User: The target is large ribosomal subunit protein uL23, or a domain of it: MNTAQATKIIIRPYITEKTFALIEKDARICFIVDTESNKNMIKEAIKTLYEEDAIDINTARTISGKKAFVKFETVEKARDLATKIGML

The starting binder is this nanobody: EVQLVESGGGLVQPGGSLTLSCAASGFTRRPNIMAWYRQAPGKKRELVAGISSSGSTIYMDSVKGRFTISRDNAKNSVYLQMNSLRAEDTAVYYCAAILLDPDSRTAYWGQGTLVTVSS

A model of the two together, with the target as the first chain:
């Protein structure tokens, strides 16, 4: 998967007070993702864009789009990535 | 007009303490997140600590256990208690207030307050 394909899958970080809390609480970052993506596509896109391994992914379809709650190996990795991608 | 005014910076010896304060005014609604960033000479601005309106916090690893962020929602003020200060904590510290909407994030910045930790 190349960067162009990955940015079609991972559209943007989704920051709210609740998703902000998930970073420290559960090592998770919420992304808005392509509605036709599956967990495997999301995992591969995260690796392509950020060079991080998603160890668990939950998805939810909402009125604002498809959300992916991506868990990382450590709270430190999630925190550093959130800062790097402008979530914080 | 939105304004963020930092105070409390200064010169301190290693091992010392400082409390930074930031007063936010001119917001039509409570900022969702308030945060402290810092920038040392020749380095990128980095997040030090953040706090949501509900009290959830985040800290960079190097300050965890030494720094405590808090906020007063009624005053729209945010504070950073800095203990056990080290030379590497020397930086300009910036207050930030972040408004979150479903499709946007808007950050407002203060002018910064200098913290110098020198032996």
């Amino acid at each position: 998967m190349n960067t162009a394909q990955a940015t079609k899958i991972i559209i943007r970080p989704y920051i709210t007070e609740k998703t902000f809390a998930l970073i420290e609480k559960d090592a998770r970052i919420c992304f808005i993702v392509d509605t036709e993506s599956n967990k495997n596509m999301i995992k591969e896109a995260i690796k392509t864009l950020y060079e991080e391994d998603a160890i668990d992914i939950n998805t939810a379809r909402t009125i604002s789009g498809k959300k992916a709650f991506v868990k990382f190996e450590t709270v430190e990795k999630a925190r550093d990535l959130a800062t790097k991608i402008g979530m914080l | 007009e939105v304004q963020l005014v930092e105070s409390g910076g200064g010169l301190v010896q290693p091992g010392g303490s400082l409390t930074l304060s930031c007063a936010a005014s001119g917001f039509t609604r409570r900022p969702n997140i308030m945060a402290w960033y810092r920038q040392a000479p020749g380095k990128k601005r980095e997040l030090v600590a953040g706090i949501s309106s509900s009290g959830s916090t985040i800290y960079m690893d190097s300050v965890k256990g030494r720094f405590t962020i808090s906020r007063d929602n009624a005053k729209n003020s945010v504070y950073l208690q800095m203990n056990s200060l080290r030379a590497e904590d020397t930086a300009v510290y910036y207050c930030a207030a972040i408004l979150l909407d479903p499709d946007s994030r808007t950050a407002y910045w203060g002018q910064g307050t200098l913290v110098t930790v020198s032996s």

Where do they meet?

Expert: Every structure and binding outcome here is computed rather than measured. Numbering runs sequentially along each chain, not by an antibody scheme.

CDR1 and CDR2 sit on helices bearing the target's E17, F20 and R79. CDR3 reaches target loops at I15, T16, M87 and L88, and the framework also touches L88. Each mutant is compared with the parent, the best design so far.

User: What does R105F do?

Expert: In CDR3, R105 hydrogen-bonds to the target's M87 backbone and rests on L88. The mutant ranks worse. Phenylalanine lies against target G86 and M87, which probably cannot make up for the lost bond.

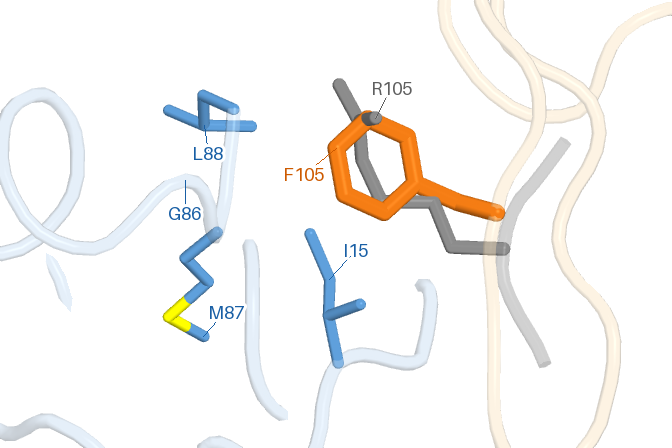
R105F near target G86, M87 and L88, with the old side chain gray, the new one orange and target residues blue. Here and below, any dashes link polar atoms that lie close in one sampled model; the text goes by what most predictions agree on, which may be fewer bonds.

User: And S52K?

Expert: S52, in CDR2, nestles against target E17 and F20. With lysine, the design ranks far worse and has no reliable predicted placement. The long side chain may not fit, despite the acid nearby.

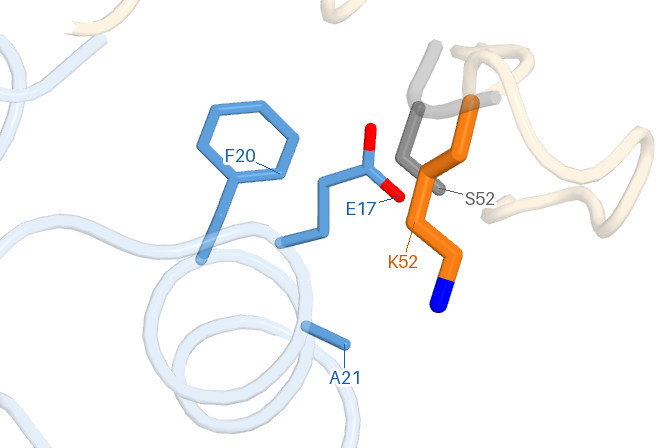
S52K beside target E17, F20 and A21.

User: What about P102A?

Expert: This CDR3 proline only grazes target Y14. The ranking is about the same, so the parent stays. Alanine just brushes target I15, suggesting a peripheral position.

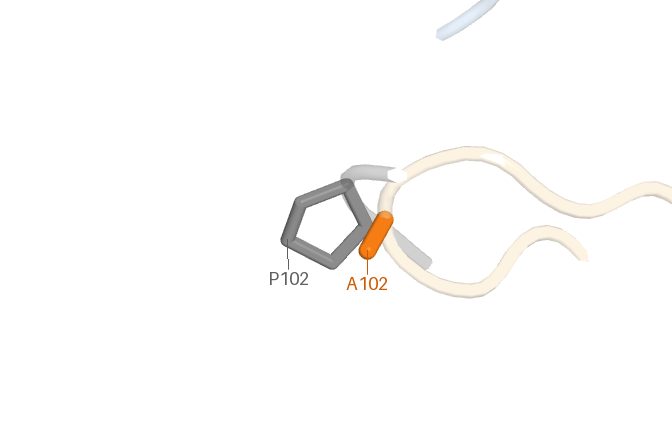
P102A, with no target residue close enough to draw.

User: How do I58D and P102I fare together?

Expert: I58, in CDR2, lies among target F20, I23, E24 and R79, while P102 skims Y14. The pair ranks far worse, and no dependable pose emerges. Putting a charge into a largely hydrophobic patch is a plausible cause, though neither edit is isolated.

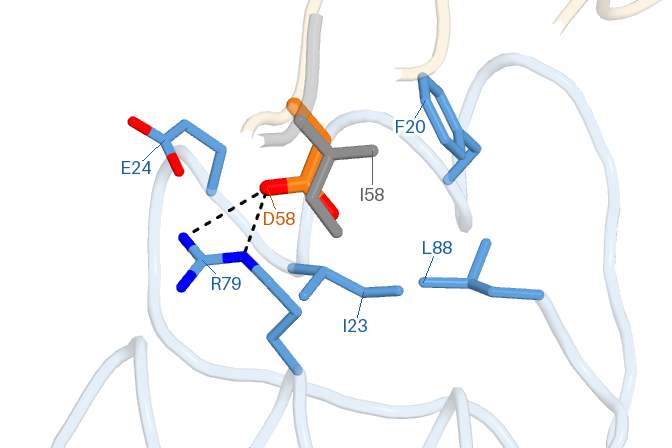
I58D among target F20, I23, E24 and R79.

User: And I33V with L100Q?

Expert: I33 in CDR1 touches target F20, and L100 in CDR3 covers target I15 and T16. This mutant ranks far worse, with its placement unresolved. Both edits reduce hydrophobic surface, so either could be responsible.

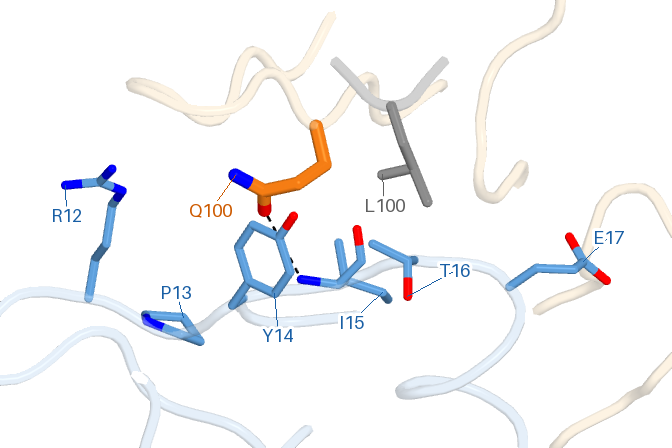
L100Q near target I15, T16 and E17.

User: What happens with R105W?

Expert: It replaces the arginine that bonds to the target's M87 backbone and touches L88. The result ranks worse. Tryptophan contacts target I15, G86 and M87, but, as with phenylalanine, a ring seems a poor exchange for the polar contact.

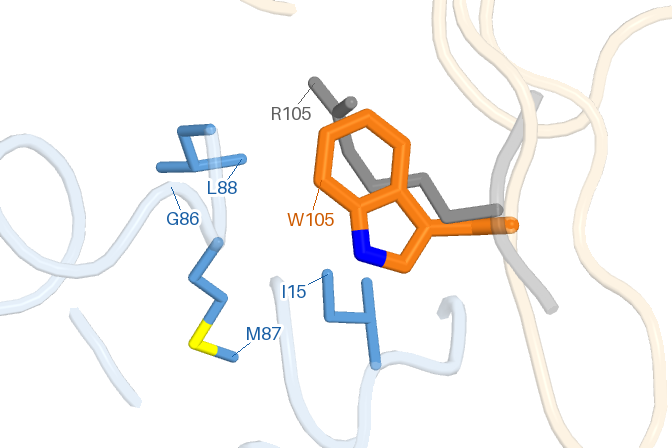
R105W beside target I15, G86, M87 and L88.

User: And S52F?

Expert: The serine sits against target E17 and F20. Phenylalanine ranks far worse and leaves the pose uncertain. Since two chemically different large residues both fare badly, space is the likely constraint.

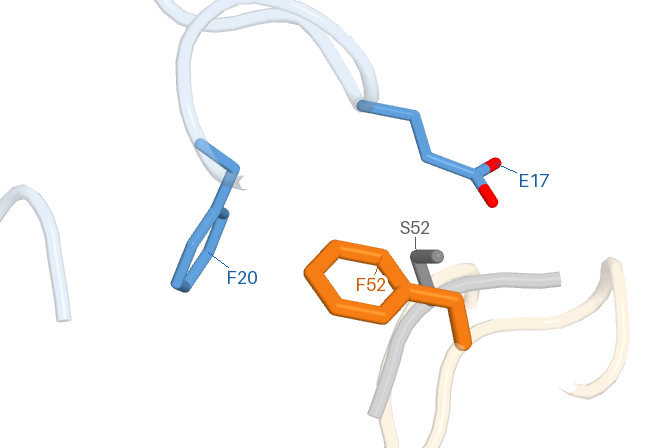
S52F next to target E17 and F20.

User: What about I58Y plus L100G?

Expert: I58 contacts target F20, I23, E24 and R79, and L100 meets I15 and T16. Together the edits rank far worse, with no trustworthy pose. Tyrosine may crowd its site, while glycine removes a side chain and may loosen CDR3.

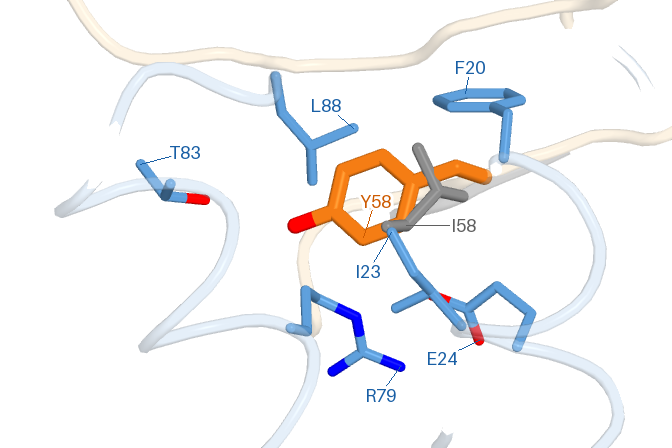
I58Y among target F20, I23, R79 and T83.

User: And I58V with L100I?

Expert: The old residues cover those same target patches, around F20 and I15. This pair ranks worse, and its placement is again unreliable. Both positions stay hydrophobic, so exact size or shape probably matters for at least one.

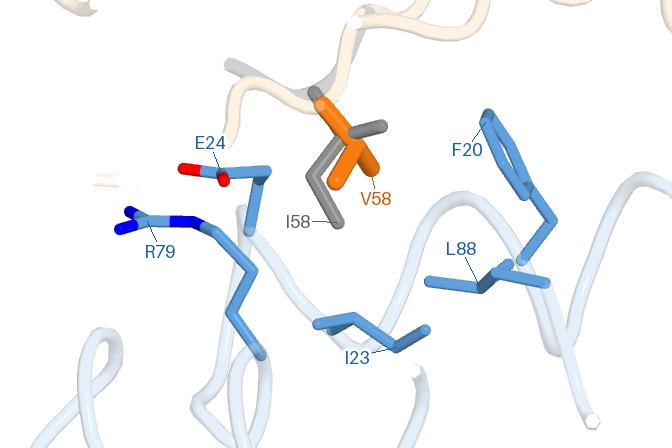
I58V near target F20, I23, E24 and R79.

User: What do S54R and T106P do?

Expert: S54 in CDR2 hardly reaches target E17, and T106 in CDR3 has no lasting target contact. The mutant ranks worse. R54 leans on E17 and bonds to it through its own backbone, while binder L47 and I98 gain contact with target T83 and L88, respectively. These gains do not explain the drop.

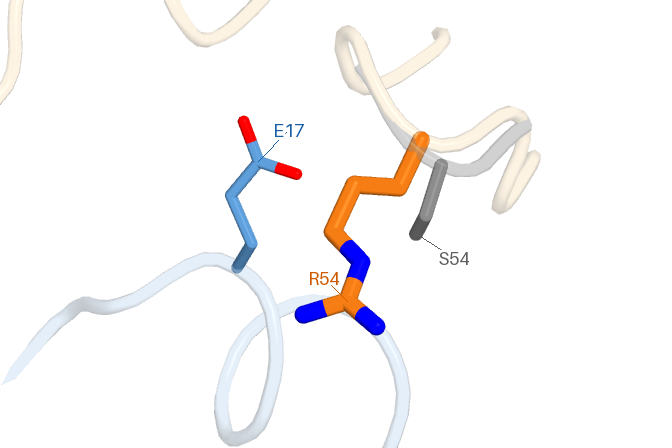
S54R beside target E17.

User: How about N32K with L100F?

Expert: N32 in CDR1 touches and hydrogen-bonds to target E17, and L100 rests on I15 and T16. The combination ranks worse and cannot be placed with confidence. Lysine may miss asparagine's bonding geometry, or the ring may fit poorly.

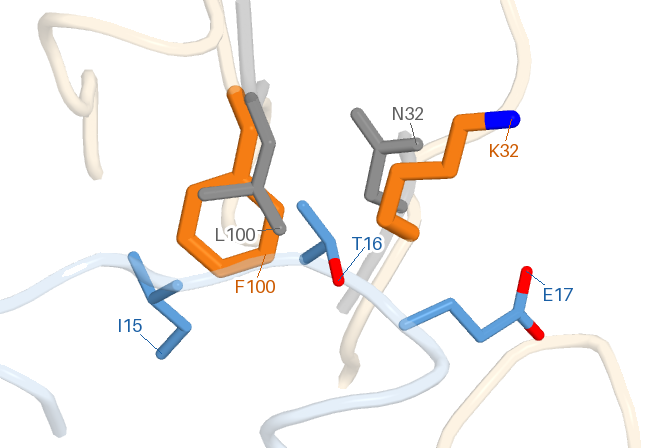
L100F and N32K near target I15, T16 and E17.

User: And T57S?

Expert: T57, in CDR2, makes only glancing contact with target E24. Serine ranks about level and is not kept. It grazes E24 too, so threonine's methyl group appears to add little.

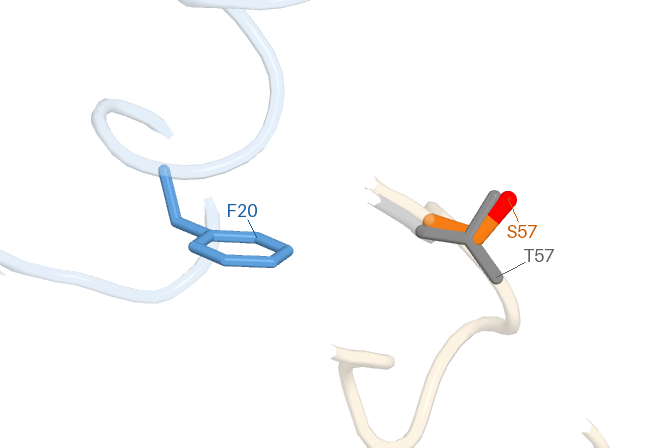
T57S with target F20.

User: What does R105K do?

Expert: The arginine bonds to the target's M87 backbone and lies against L88. Lysine ranks better, and this mutant becomes the parent. K105 hydrogen-bonds to the backbone of target G86 instead. Unlike the rings, it keeps a flexible, positively charged donor, and its smaller tip may suit this loop better than arginine's.

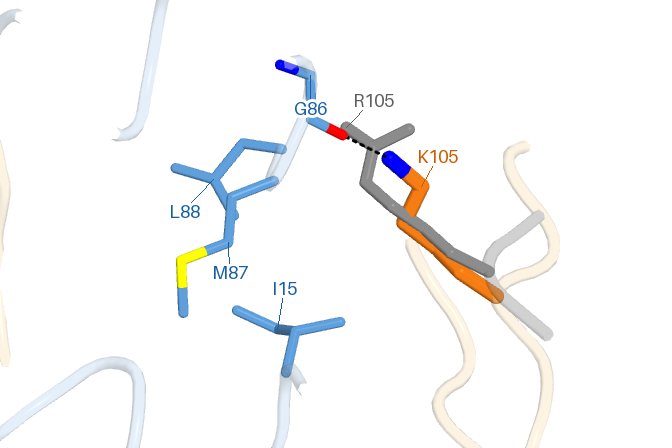
R105K beside target G86, M87 and L88.

User: And S52M with Y59F?

Expert: S52 touches target E17 and F20, while Y59, also in CDR2, bonds through its backbone to target R79. Against the new parent, this ranks far worse. The pose shifts: M52 meets target E17 and A21, and F59 merely brushes E24. Some new packing appears, but binder Y37 loses its bond to the target's L88 backbone, and binder S56 leaves F20 and A21. Crowding at position 52 would fit the earlier mutants, although Y59F may contribute.

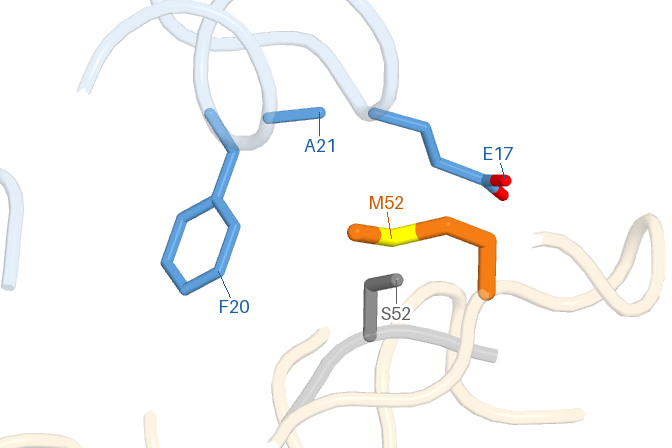
S52M near target E17, F20 and A21.

User: What about S56G?

Expert: S56 in CDR2 lies against target F20 and A21. Glycine ranks worse. Only a faint touch on F20 remains, so lost packing or a floppier loop may be the cost.

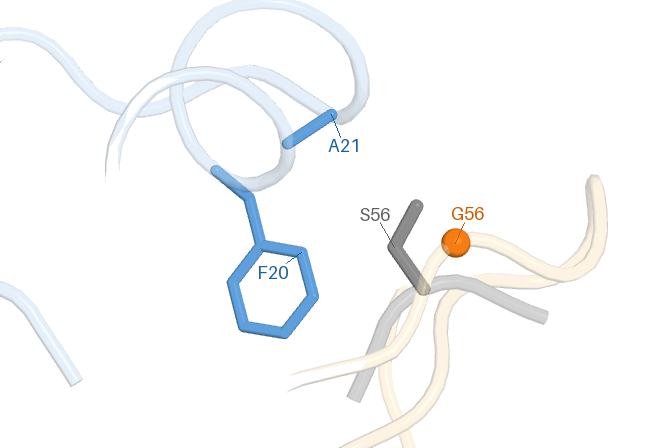
S56G beside target F20 and A21.

User: How do T57W and Y59R fare?

Expert: T57 skims target E24, and Y59's backbone bonds to target R79. The pair ranks better, joining K105 in the parent. W57 now lies against R79 and takes over the backbone bond. R59 forms a salt bridge with target E76 and bonds through its backbone to T83.

Binder I33, L47 and I58 gain packing on target L88, T83 and A82, respectively, and binder D61 no longer sits near the like-charged E76. However, binder S53 loses a hydrogen bond to target E17, and S56 loses contact with A21. Closer packing and better charge pairing plausibly outweigh those losses, though this mutant cannot divide the credit.

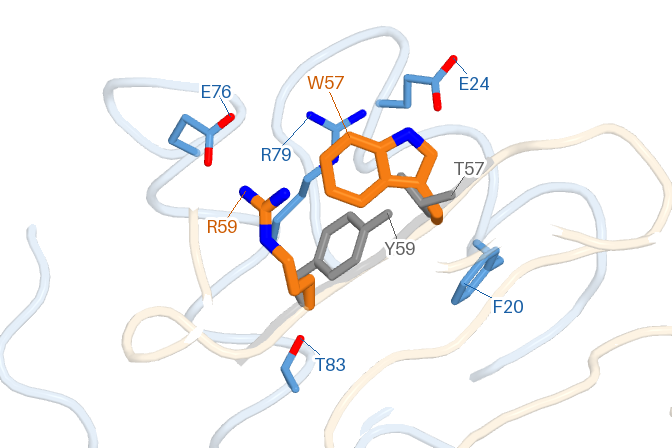
Y59R and T57W near target E76, R79 and T83, with the old binder laid onto the new pose.

User: And W57T?

Expert: W57 rests on target R79 and bonds to it through the backbone. Restoring threonine ranks worse, so tryptophan stays. The backbone bond survives but the packing goes, while binder S53 regains its bond to target E17 and binder K64 pairs with target E76. This suggests that the ring itself helps, probably by lying along arginine's side chain.

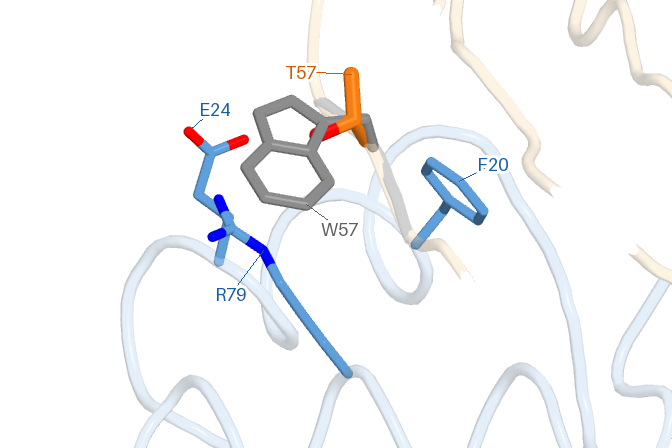
W57T near target F20, E24 and R79.

User: Which design is best overall?

Expert: The one carrying T57W, Y59R and R105K ranks far better than the start and has a confidently predicted interface: EVQLVESGGGLVQPGGSLTLSCAASGFTRRPNIMAWYRQAPGKKRELVAGISSSGSWIRMDSVKGRFTISRDNAKNSVYLQMNSLRAEDTAVYYCAAILLDPDSKTAYWGQGTLVTVSS

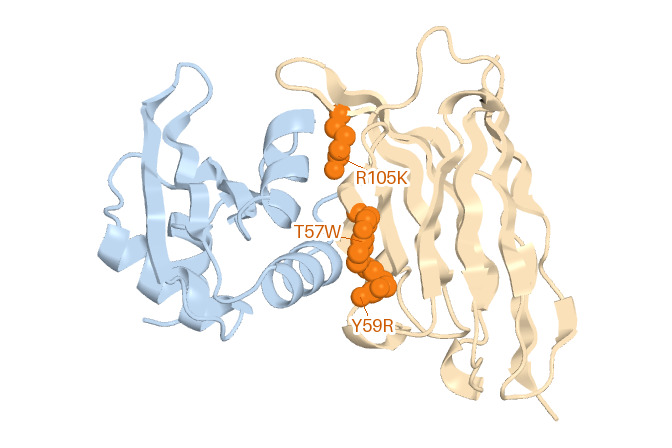
The whole final complex, with the target pale blue, the binder pale orange and side chains that differ from the start as orange spheres.

User: What does this target want from a binder?

Expert: The predictions favor a hydrophobic center, with binder I33, I58 and L100 covering target I15, F20, I23 and L88, and binder L47 and I98 also meeting L88. Around it, they favor tryptophan at binder position 57 against target R79, and lysine at 105, which bonds to the target's L88 backbone in the final model. Binder N32 bonds to target E17 and binder R59 pairs with target E76, though neither contribution is isolated.

They also favor keeping the small serines at binder positions 52 and 56 beside target F20. They disfavor bulk at 52, glycine at 56 and aromatic rings at 105. Every mutant altering I33, I58 or L100 ranks worse or far worse, so the predictions favor preserving those aliphatic shapes, with the caution that this evidence comes entirely from paired edits.